# Side-chain substitutions in a minibinder against a LysR family regulator

The target was a LysR family transcriptional regulator from Pectobacterium brasiliense.

Target sequence: MDRFVAMQVFVDVVELGSLTAAANKLDISRAMATRYIASLEKAFGVRLLHRSSRSLGLTSAGSEILSYCRQILALNDDIGAVLESKSQEPNGLIRVASSISFGQSYLADALMR

Starting binder sequence: HKSKKEEIEEKKELIIDFLFAAARAYKEYEKARKAAGEEPDDSPLEDFLVNTISGAADIPKELAKKVVKLAKKIGKAIANS

Computed backbone of the complex, before any changes:
Amino acid sequence: MDRFVAMQVFVDVVELGSLTAAANKLDISRAMATRYIASLEKAFGVRLLHRSSRSLGLTSAGSEILSYCRQILALNDDIGAVLESKSQEPNGLIRVASSISFGQSYLADALMR
Amino acid sequence: HKSKKEEIEEKKELIIDFLFAAARAYKEYEKARKAAGEEPDDSPLEDFLVNTISGAADIPKELAKKVVKLAKKIGKAIANS
């Protein structure tokens, strides 16, 4: 089960107040959204949501972990940017030489290997 | 065989999986520490985890520290719930 998607489902369920609304936003079935939440709860070993007959409520652990899930999702974007930056620098040897626009090209060529 | 984009996505997945595993380690560390009545001193665990993911995923240590600190926060939250 994709842990990143499971965290997205959890955050959206809380922000929208509805499993159905979160499922629609992510273009998945409500049954799949429920399974993603359950998989996340299994991964952490705690319940994140109370599943009452009328409303979704955060457990104590769920309230605290929600903040951290948001930070993980944001961090994943930062990780992608860092890894893509490394990927482009090796492929851009000639481009690095031509991009001496700063007069500080030593930054791009010296340490990225 | 594998494209550069596929390698990046695999490393991102590795980092997320590592974060969850580290959170479980911190959960157990927190439980054991509280059971023994000891003051927290997790610097060796933090340093080990930072170096491990920084090397394995080839990311800067500053980013590795953010990953490990999030894992620690999650682990403590789970242990105290």

All structures and binding outcomes here were computed, and none was measured in an experiment.

## Round 1: Ile16 and Phe20

Changing the binder's isoleucine 16 to methionine and phenylalanine 20 to leucine, both in helix 1, gave a lower rank than the template, the best design so far. Ile16 had only grazed the target, whereas methionine packed against its Arg3, Phe4, Met7 and Ile72. Leucine, however, lost the ring's contacts with target Met7, Leu40 and Ala43, and the binder shifted. That hydrophobic loss may have outweighed the gain, though the pair could not separate the effects.

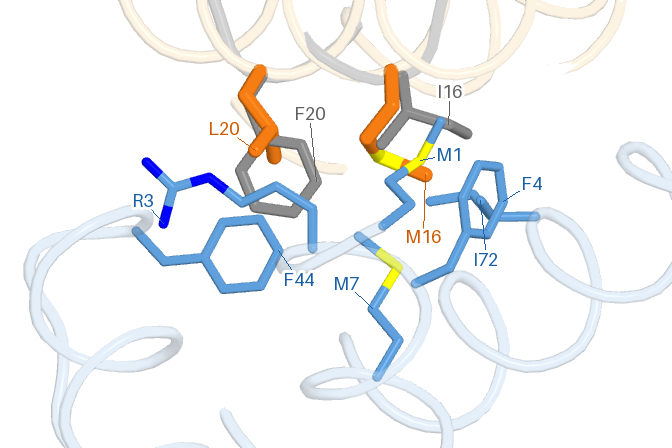
Phenylalanine 20 to leucine and isoleucine 16 to methionine near target Arg3, Phe4, Met7, Phe44 and Ile72, with old side chains gray, new ones orange and target residues blue. Each close-up shows one of several predicted models, with close polar atoms joined by dashes; some don't hold up in repeat predictions, and the text doesn't count them.

## Round 2: Lys12

Lysine 12 to arginine, in helix 1, was predicted to be harmful. Arginine hydrogen-bonded to target Asn76 and still touched Ile79, but left Gly80 as the pose moved. The bond perhaps did not repay the cost of fitting a bulkier group.

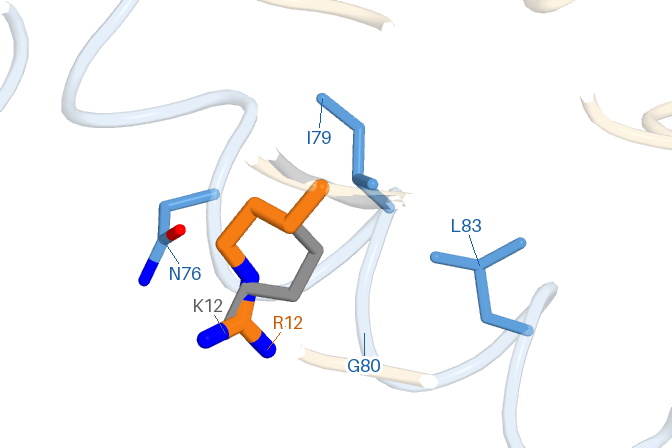
Lysine 12 to arginine beside target Asn76, Ile79, Gly80 and Leu83.

## Round 3: Ala77

Alanine 77 to lysine, in helix 3, was expected to make a weaker binder. Alanine had rested against target Glu64; lysine formed a salt bridge with it and reached Tyr68. Yet the binder moved and its Leu63 lost target Leu75, suggesting that the long side chain disturbed packing farther along the helix.

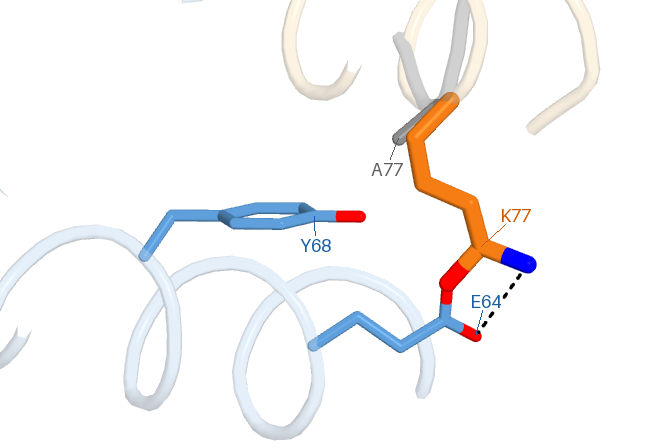
Alanine 77 to lysine with target Glu64 and Tyr68.

## Round 4: Ala77

With alanine 77 to arginine, the design ranked lower. Arginine also paired with target Glu64 and touched Ala61 and Tyr68. The binder's Leu63 again left target Leu75, and its Asp17 lost a salt bridge to target Arg3. Both long cations appeared to gain a local ion pair at the expense of the wider fit.

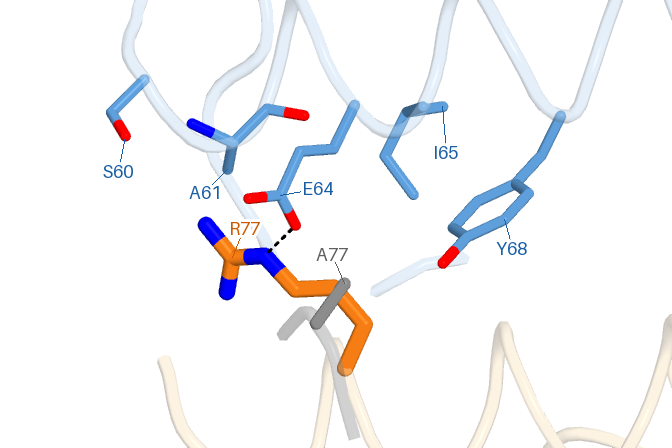
Alanine 77 to arginine among target Ala61, Glu64, Ile65 and Tyr68.

## Round 5: Ile8 and Ile59

Isoleucine 8 to phenylalanine, in helix 1, together with isoleucine 59 to tryptophan, in a loop, was predicted to destabilize the complex severely. Position 8 kept target Leu83 but traded Glu84 for Gly80. Position 59, previously brushing target Leu83 and Lys86, now lay against Val82. The binder shifted, gaining contacts along helix 1 while its Leu63 lost target Leu75. The rings may have crowded this region, but neither could be blamed individually.

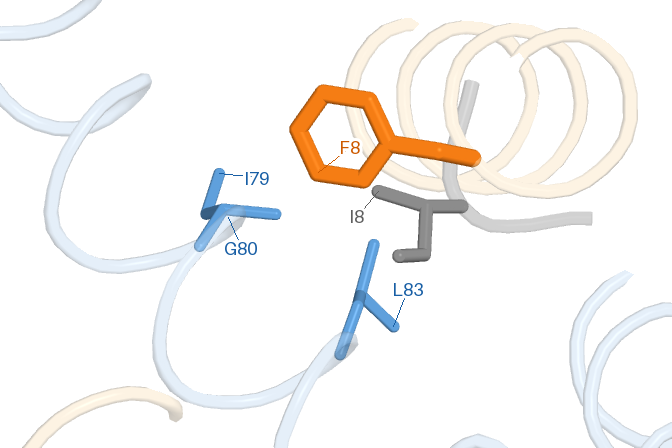
Isoleucine 8 to phenylalanine near target Ile79, Gly80 and Leu83.

## Round 6: Ile59

Isoleucine 59 to lysine left the design less likely to bind, by the model. Lysine made no lasting target contact, and the neighboring binder Asp58 lost its salt bridge to target Lys86, despite gains along helix 1. Isoleucine may have helped position the loop, even with little direct contact.

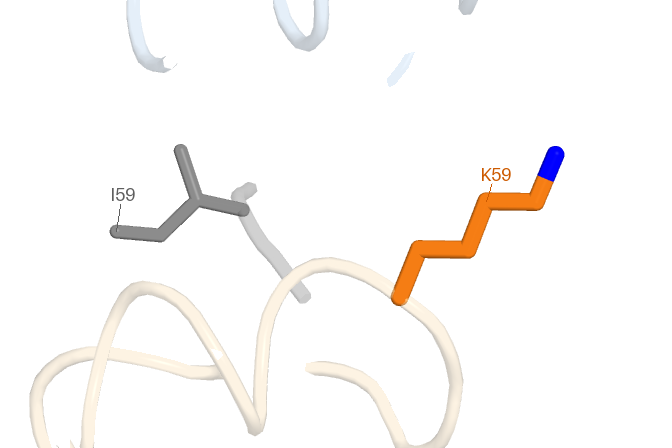
Isoleucine 59 to lysine, with no target residue close enough to draw.

## Round 7: Pro60

Proline 60 to tyrosine, in the same loop, ranked lower. Tyrosine kept proline's contact with target Val82 and added Lys86, with a shift in pose. Proline restricts the backbone, so lost rigidity may have mattered more than added surface.

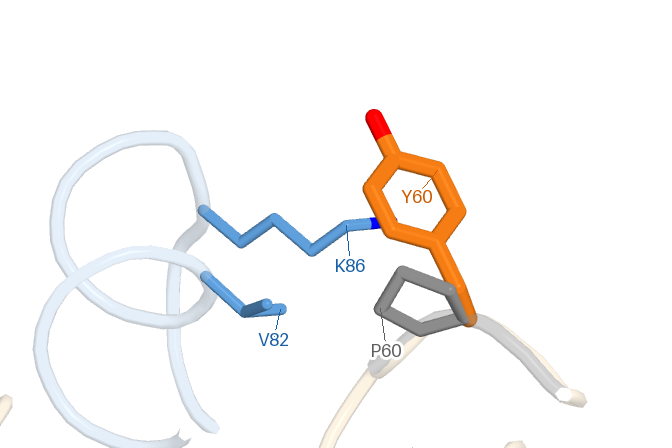
Proline 60 to tyrosine beside target Val82 and Lys86.

## Round 8: Ile8

Isoleucine 8 to valine was predicted to be harmless, with no clear gain, and the template stayed. Although the pose moved, valine still packed against target Leu83 and Glu84. A smaller branched side chain apparently sufficed.

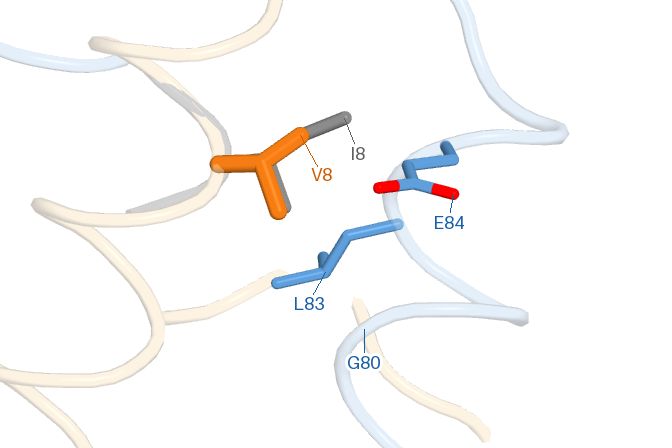
Isoleucine 8 to valine with target Gly80, Leu83 and Glu84.

## Round 9: Glu13

Glutamate 13 to lysine, in helix 1, was expected to give a stronger binder and became the new template. The pose shifted, but neither side chain touched the target consistently, so contacts did not explain the gain. Reversing the charge may have acted through longer-range electrostatics or within the binder.

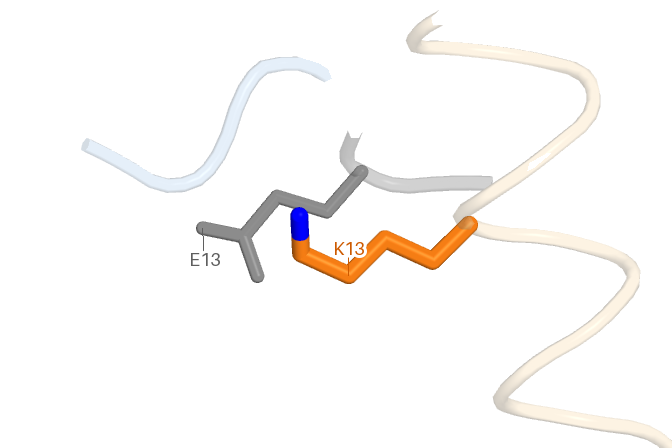
Glutamate 13 to lysine, with no target residue near enough to show.

## Round 10: Leu70

Leucine 70 to methionine, in helix 3, made binding far less likely, by the model. Methionine kept target Gln71 and Ile72 but lost Tyr68, and the binder's Leu63 slipped off target Leu75. Both side chains are hydrophobic, so leucine's branched shape probably seated the helix better than a flexible, unbranched chain.

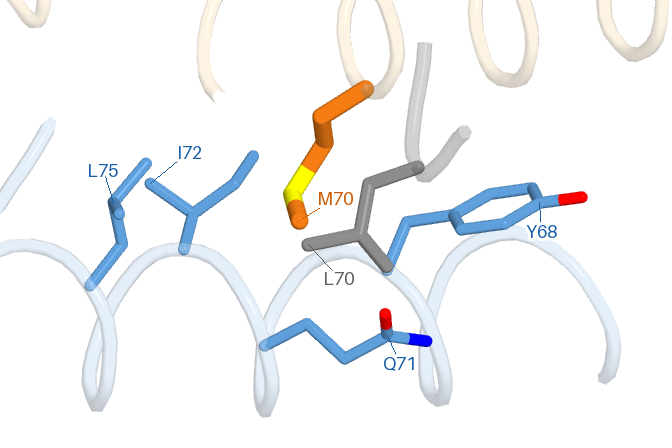
Leucine 70 to methionine among target Tyr68, Gln71, Ile72 and Leu75.

## Round 11: Lys73 and Ala77

Lysine 73 to glycine with alanine 77 to valine, both in helix 3, was predicted to stabilize the complex, and both entered the template. Glycine gave up most of lysine's contact with target Tyr68, while valine added Ala61 and Ile65 to the existing Glu64 contact. The binder's Ser81 also reached target Val46. Compact, nonpolar valine plausibly fitted where long cations had not, but neither substitution was tested alone.

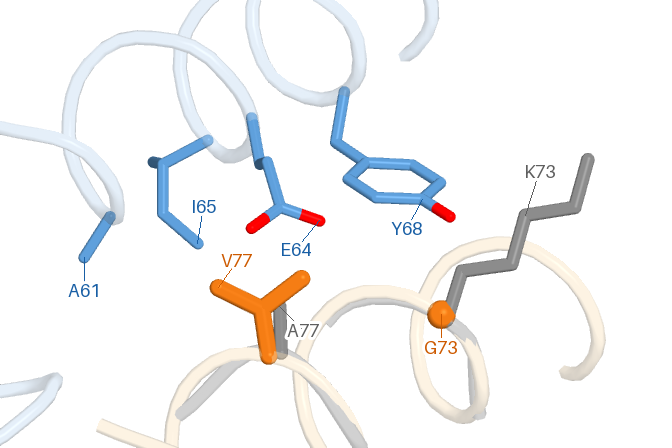
Alanine 77 to valine and lysine 73 to glycine near target Ala61, Glu64, Ile65 and Tyr68.

## Round 12: Ala25

Alanine 25 to valine, in helix 1, ranked level with the template and was not kept. Neither residue engaged the target, and a new contact between binder Ile16 and target Met7 brought no evident benefit.

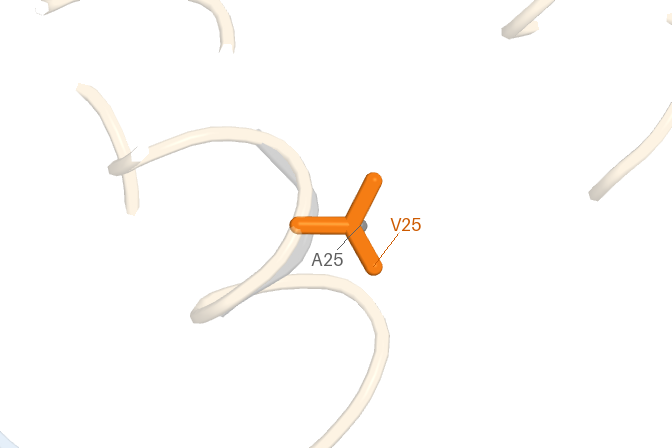
Alanine 25 to valine, with no target residue within drawing range.

## Round 13: Phe20

Phenylalanine 20 to leucine, this time alone, was predicted to weaken binding. Leucine retained target Arg3, Met7 and Phe44 but no longer reached Leu40 or Ala43, and the pose moved. Together with round 1, this suggested that the hydrophobic patch needed the ring's breadth.

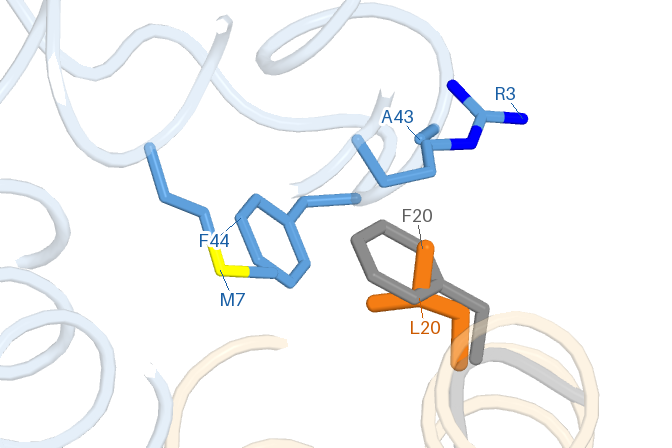
Phenylalanine 20 to leucine against target Arg3, Met7, Ala43 and Phe44.

## Round 14: Ile74

Isoleucine 74 to valine, in helix 3, left the ranking about the same and the template unchanged. The shorter side chain held target Phe44 and Tyr68 but lost Ile65. Binder Val77 gained a contact with target Tyr68, possibly compensating.

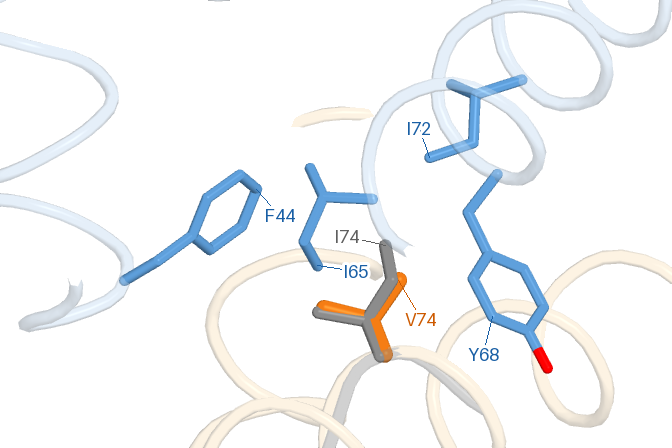
Isoleucine 74 to valine among target Phe44, Ile65, Tyr68 and Ile72.

## Round 15: Leu63

Leucine 63 to tyrosine, in helix 3, was predicted to be neutral and was not adopted. Tyrosine preserved the packing against target Leu75, Ile79 and Val82 and hydrogen-bonded to the Leu75 backbone. As the pose shifted, binder Ile16 gained contacts while binder Ser81 left target Val46, so gains and losses may have cancelled.

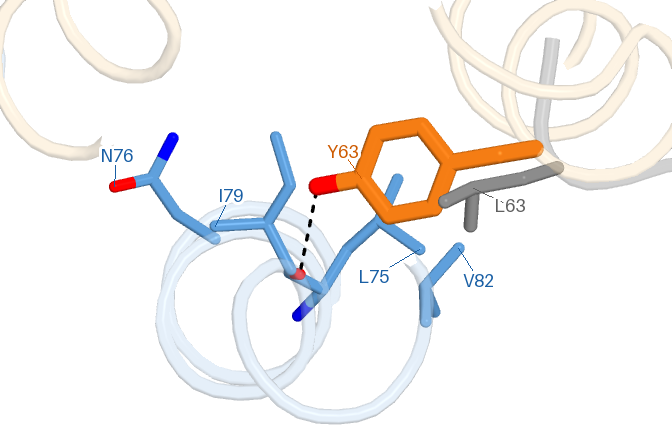
Leucine 63 to tyrosine beside target Leu75, Asn76, Ile79 and Val82.

## Round 16: Lys27

Lysine 27 to alanine, in helix 1, made little difference to predicted binding, and the template stood. Neither residue had a steady target partner. A shift moved binder Arg24 away from the like-charged target Arg3, but also separated binder Ile78 from target Val46.

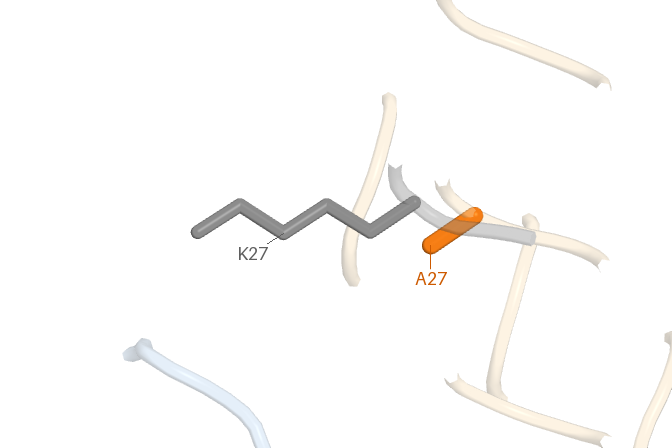
Lysine 27 to alanine, with no target residue close enough to appear.

## Round 17: Arg24

With arginine 24 to glutamine, in helix 1, the design ranked about equally and was set aside. Glutamine removed the positive charge near target Arg3 and hydrogen-bonded to the backbone of target Ala43. The repulsion may have been mild, as it often is where water screens charges.

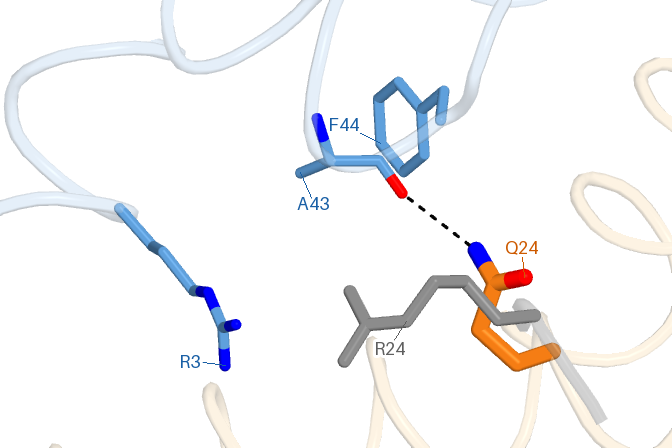
Arginine 24 to glutamine near target Arg3, Ala43 and Phe44.

## Round 18: Phe20 and Arg24

Phenylalanine 20 to lysine plus arginine 24 to lysine was predicted to be very harmful. The model could not place the binder reliably, so new contacts could not be read. Replacing the ring with a cation at a hydrophobic patch beside target Arg3 was the likelier cause, although this pair did not isolate it.

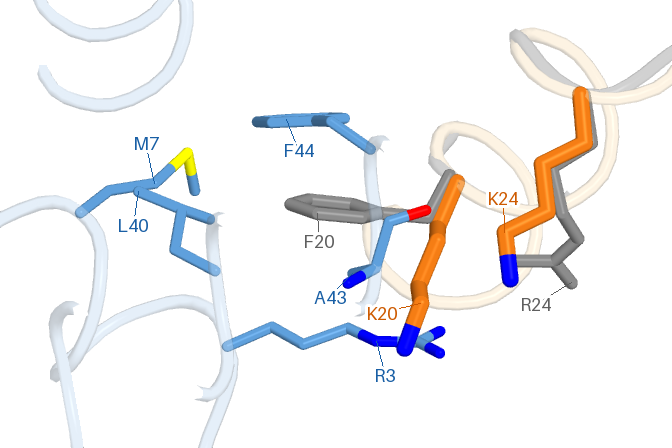
Phenylalanine 20 to lysine and arginine 24 to lysine, laid onto the earlier pose near target Arg3, Met7, Leu40, Ala43 and Phe44.

## Round 19: Thr52 and Leu63

Threonine 52 to isoleucine, in helix 2, combined with leucine 63 to tyrosine, ranked alongside the template and did not replace it. Position 52 stayed off the interface, and tyrosine covered target Leu75, Ile79 and Val82 as leucine had. Added contacts elsewhere, including binder Phe48 with target Tyr106, brought no clear advantage.

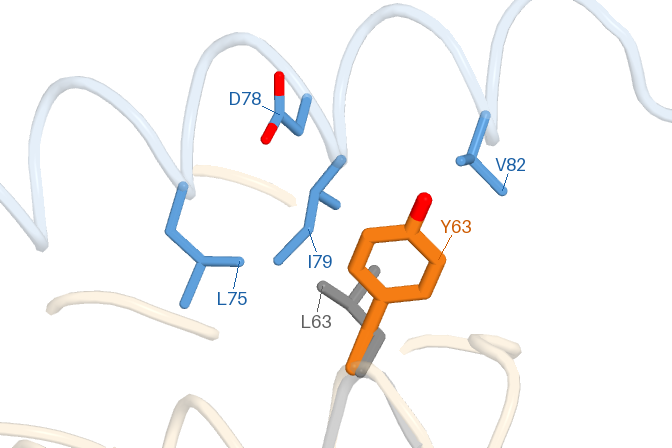
Leucine 63 to tyrosine with target Leu75, Asp78, Ile79 and Val82.

## The best design and what the predictions favored

The round 11 template was the best overall, ranking above the start with a confidently predicted interface. It carried glutamate 13 to lysine, lysine 73 to glycine and alanine 77 to valine.

Final binder sequence: HKSKKEEIEEKKKLIIDFLFAAARAYKEYEKARKAAGEEPDDSPLEDFLVNTISGAADIPKELAKKVVKLAKGIGKVIANS

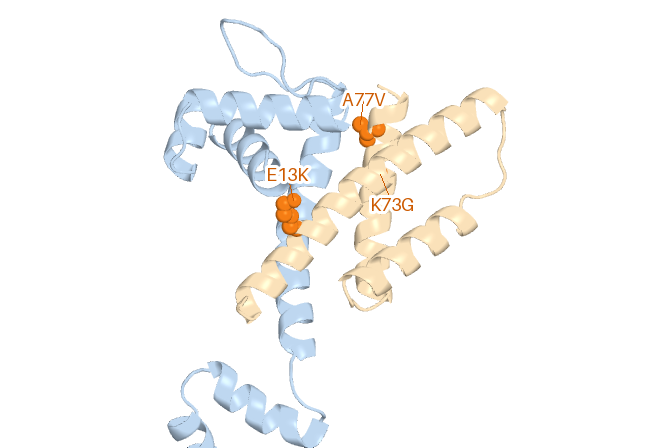
The final complex, with the target pale blue, the binder pale orange and side chains that differ from the start as orange spheres.

The predictions favored well-fitted hydrophobic packing from binder helices 1 and 3. Position 20 was best as an aromatic ring over target Met7, Leu40, Ala43 and Phe44, and position 70 as leucine against target Tyr68, Gln71 and Ile72. Position 63 accepted leucine or tyrosine over target Leu75, Ile79 and Val82, and positions 8 and 74 took isoleucine or valine. Compact valine at 77 was favored in combination with glycine at 73, as was lysine at 13, outside the direct contacts. Binder Asp17 and Asp58 supplied salt bridges to target Arg3 and Lys86.

The predictions argued against long cations at binder position 77, arginine at 12, a smaller or charged residue at 20, methionine at 70, and the replacements tried for loop residues Ile59 and Pro60. New hydrogen bonds and salt bridges were not enough by themselves: the model favored designs that preserved the existing packing along both helices.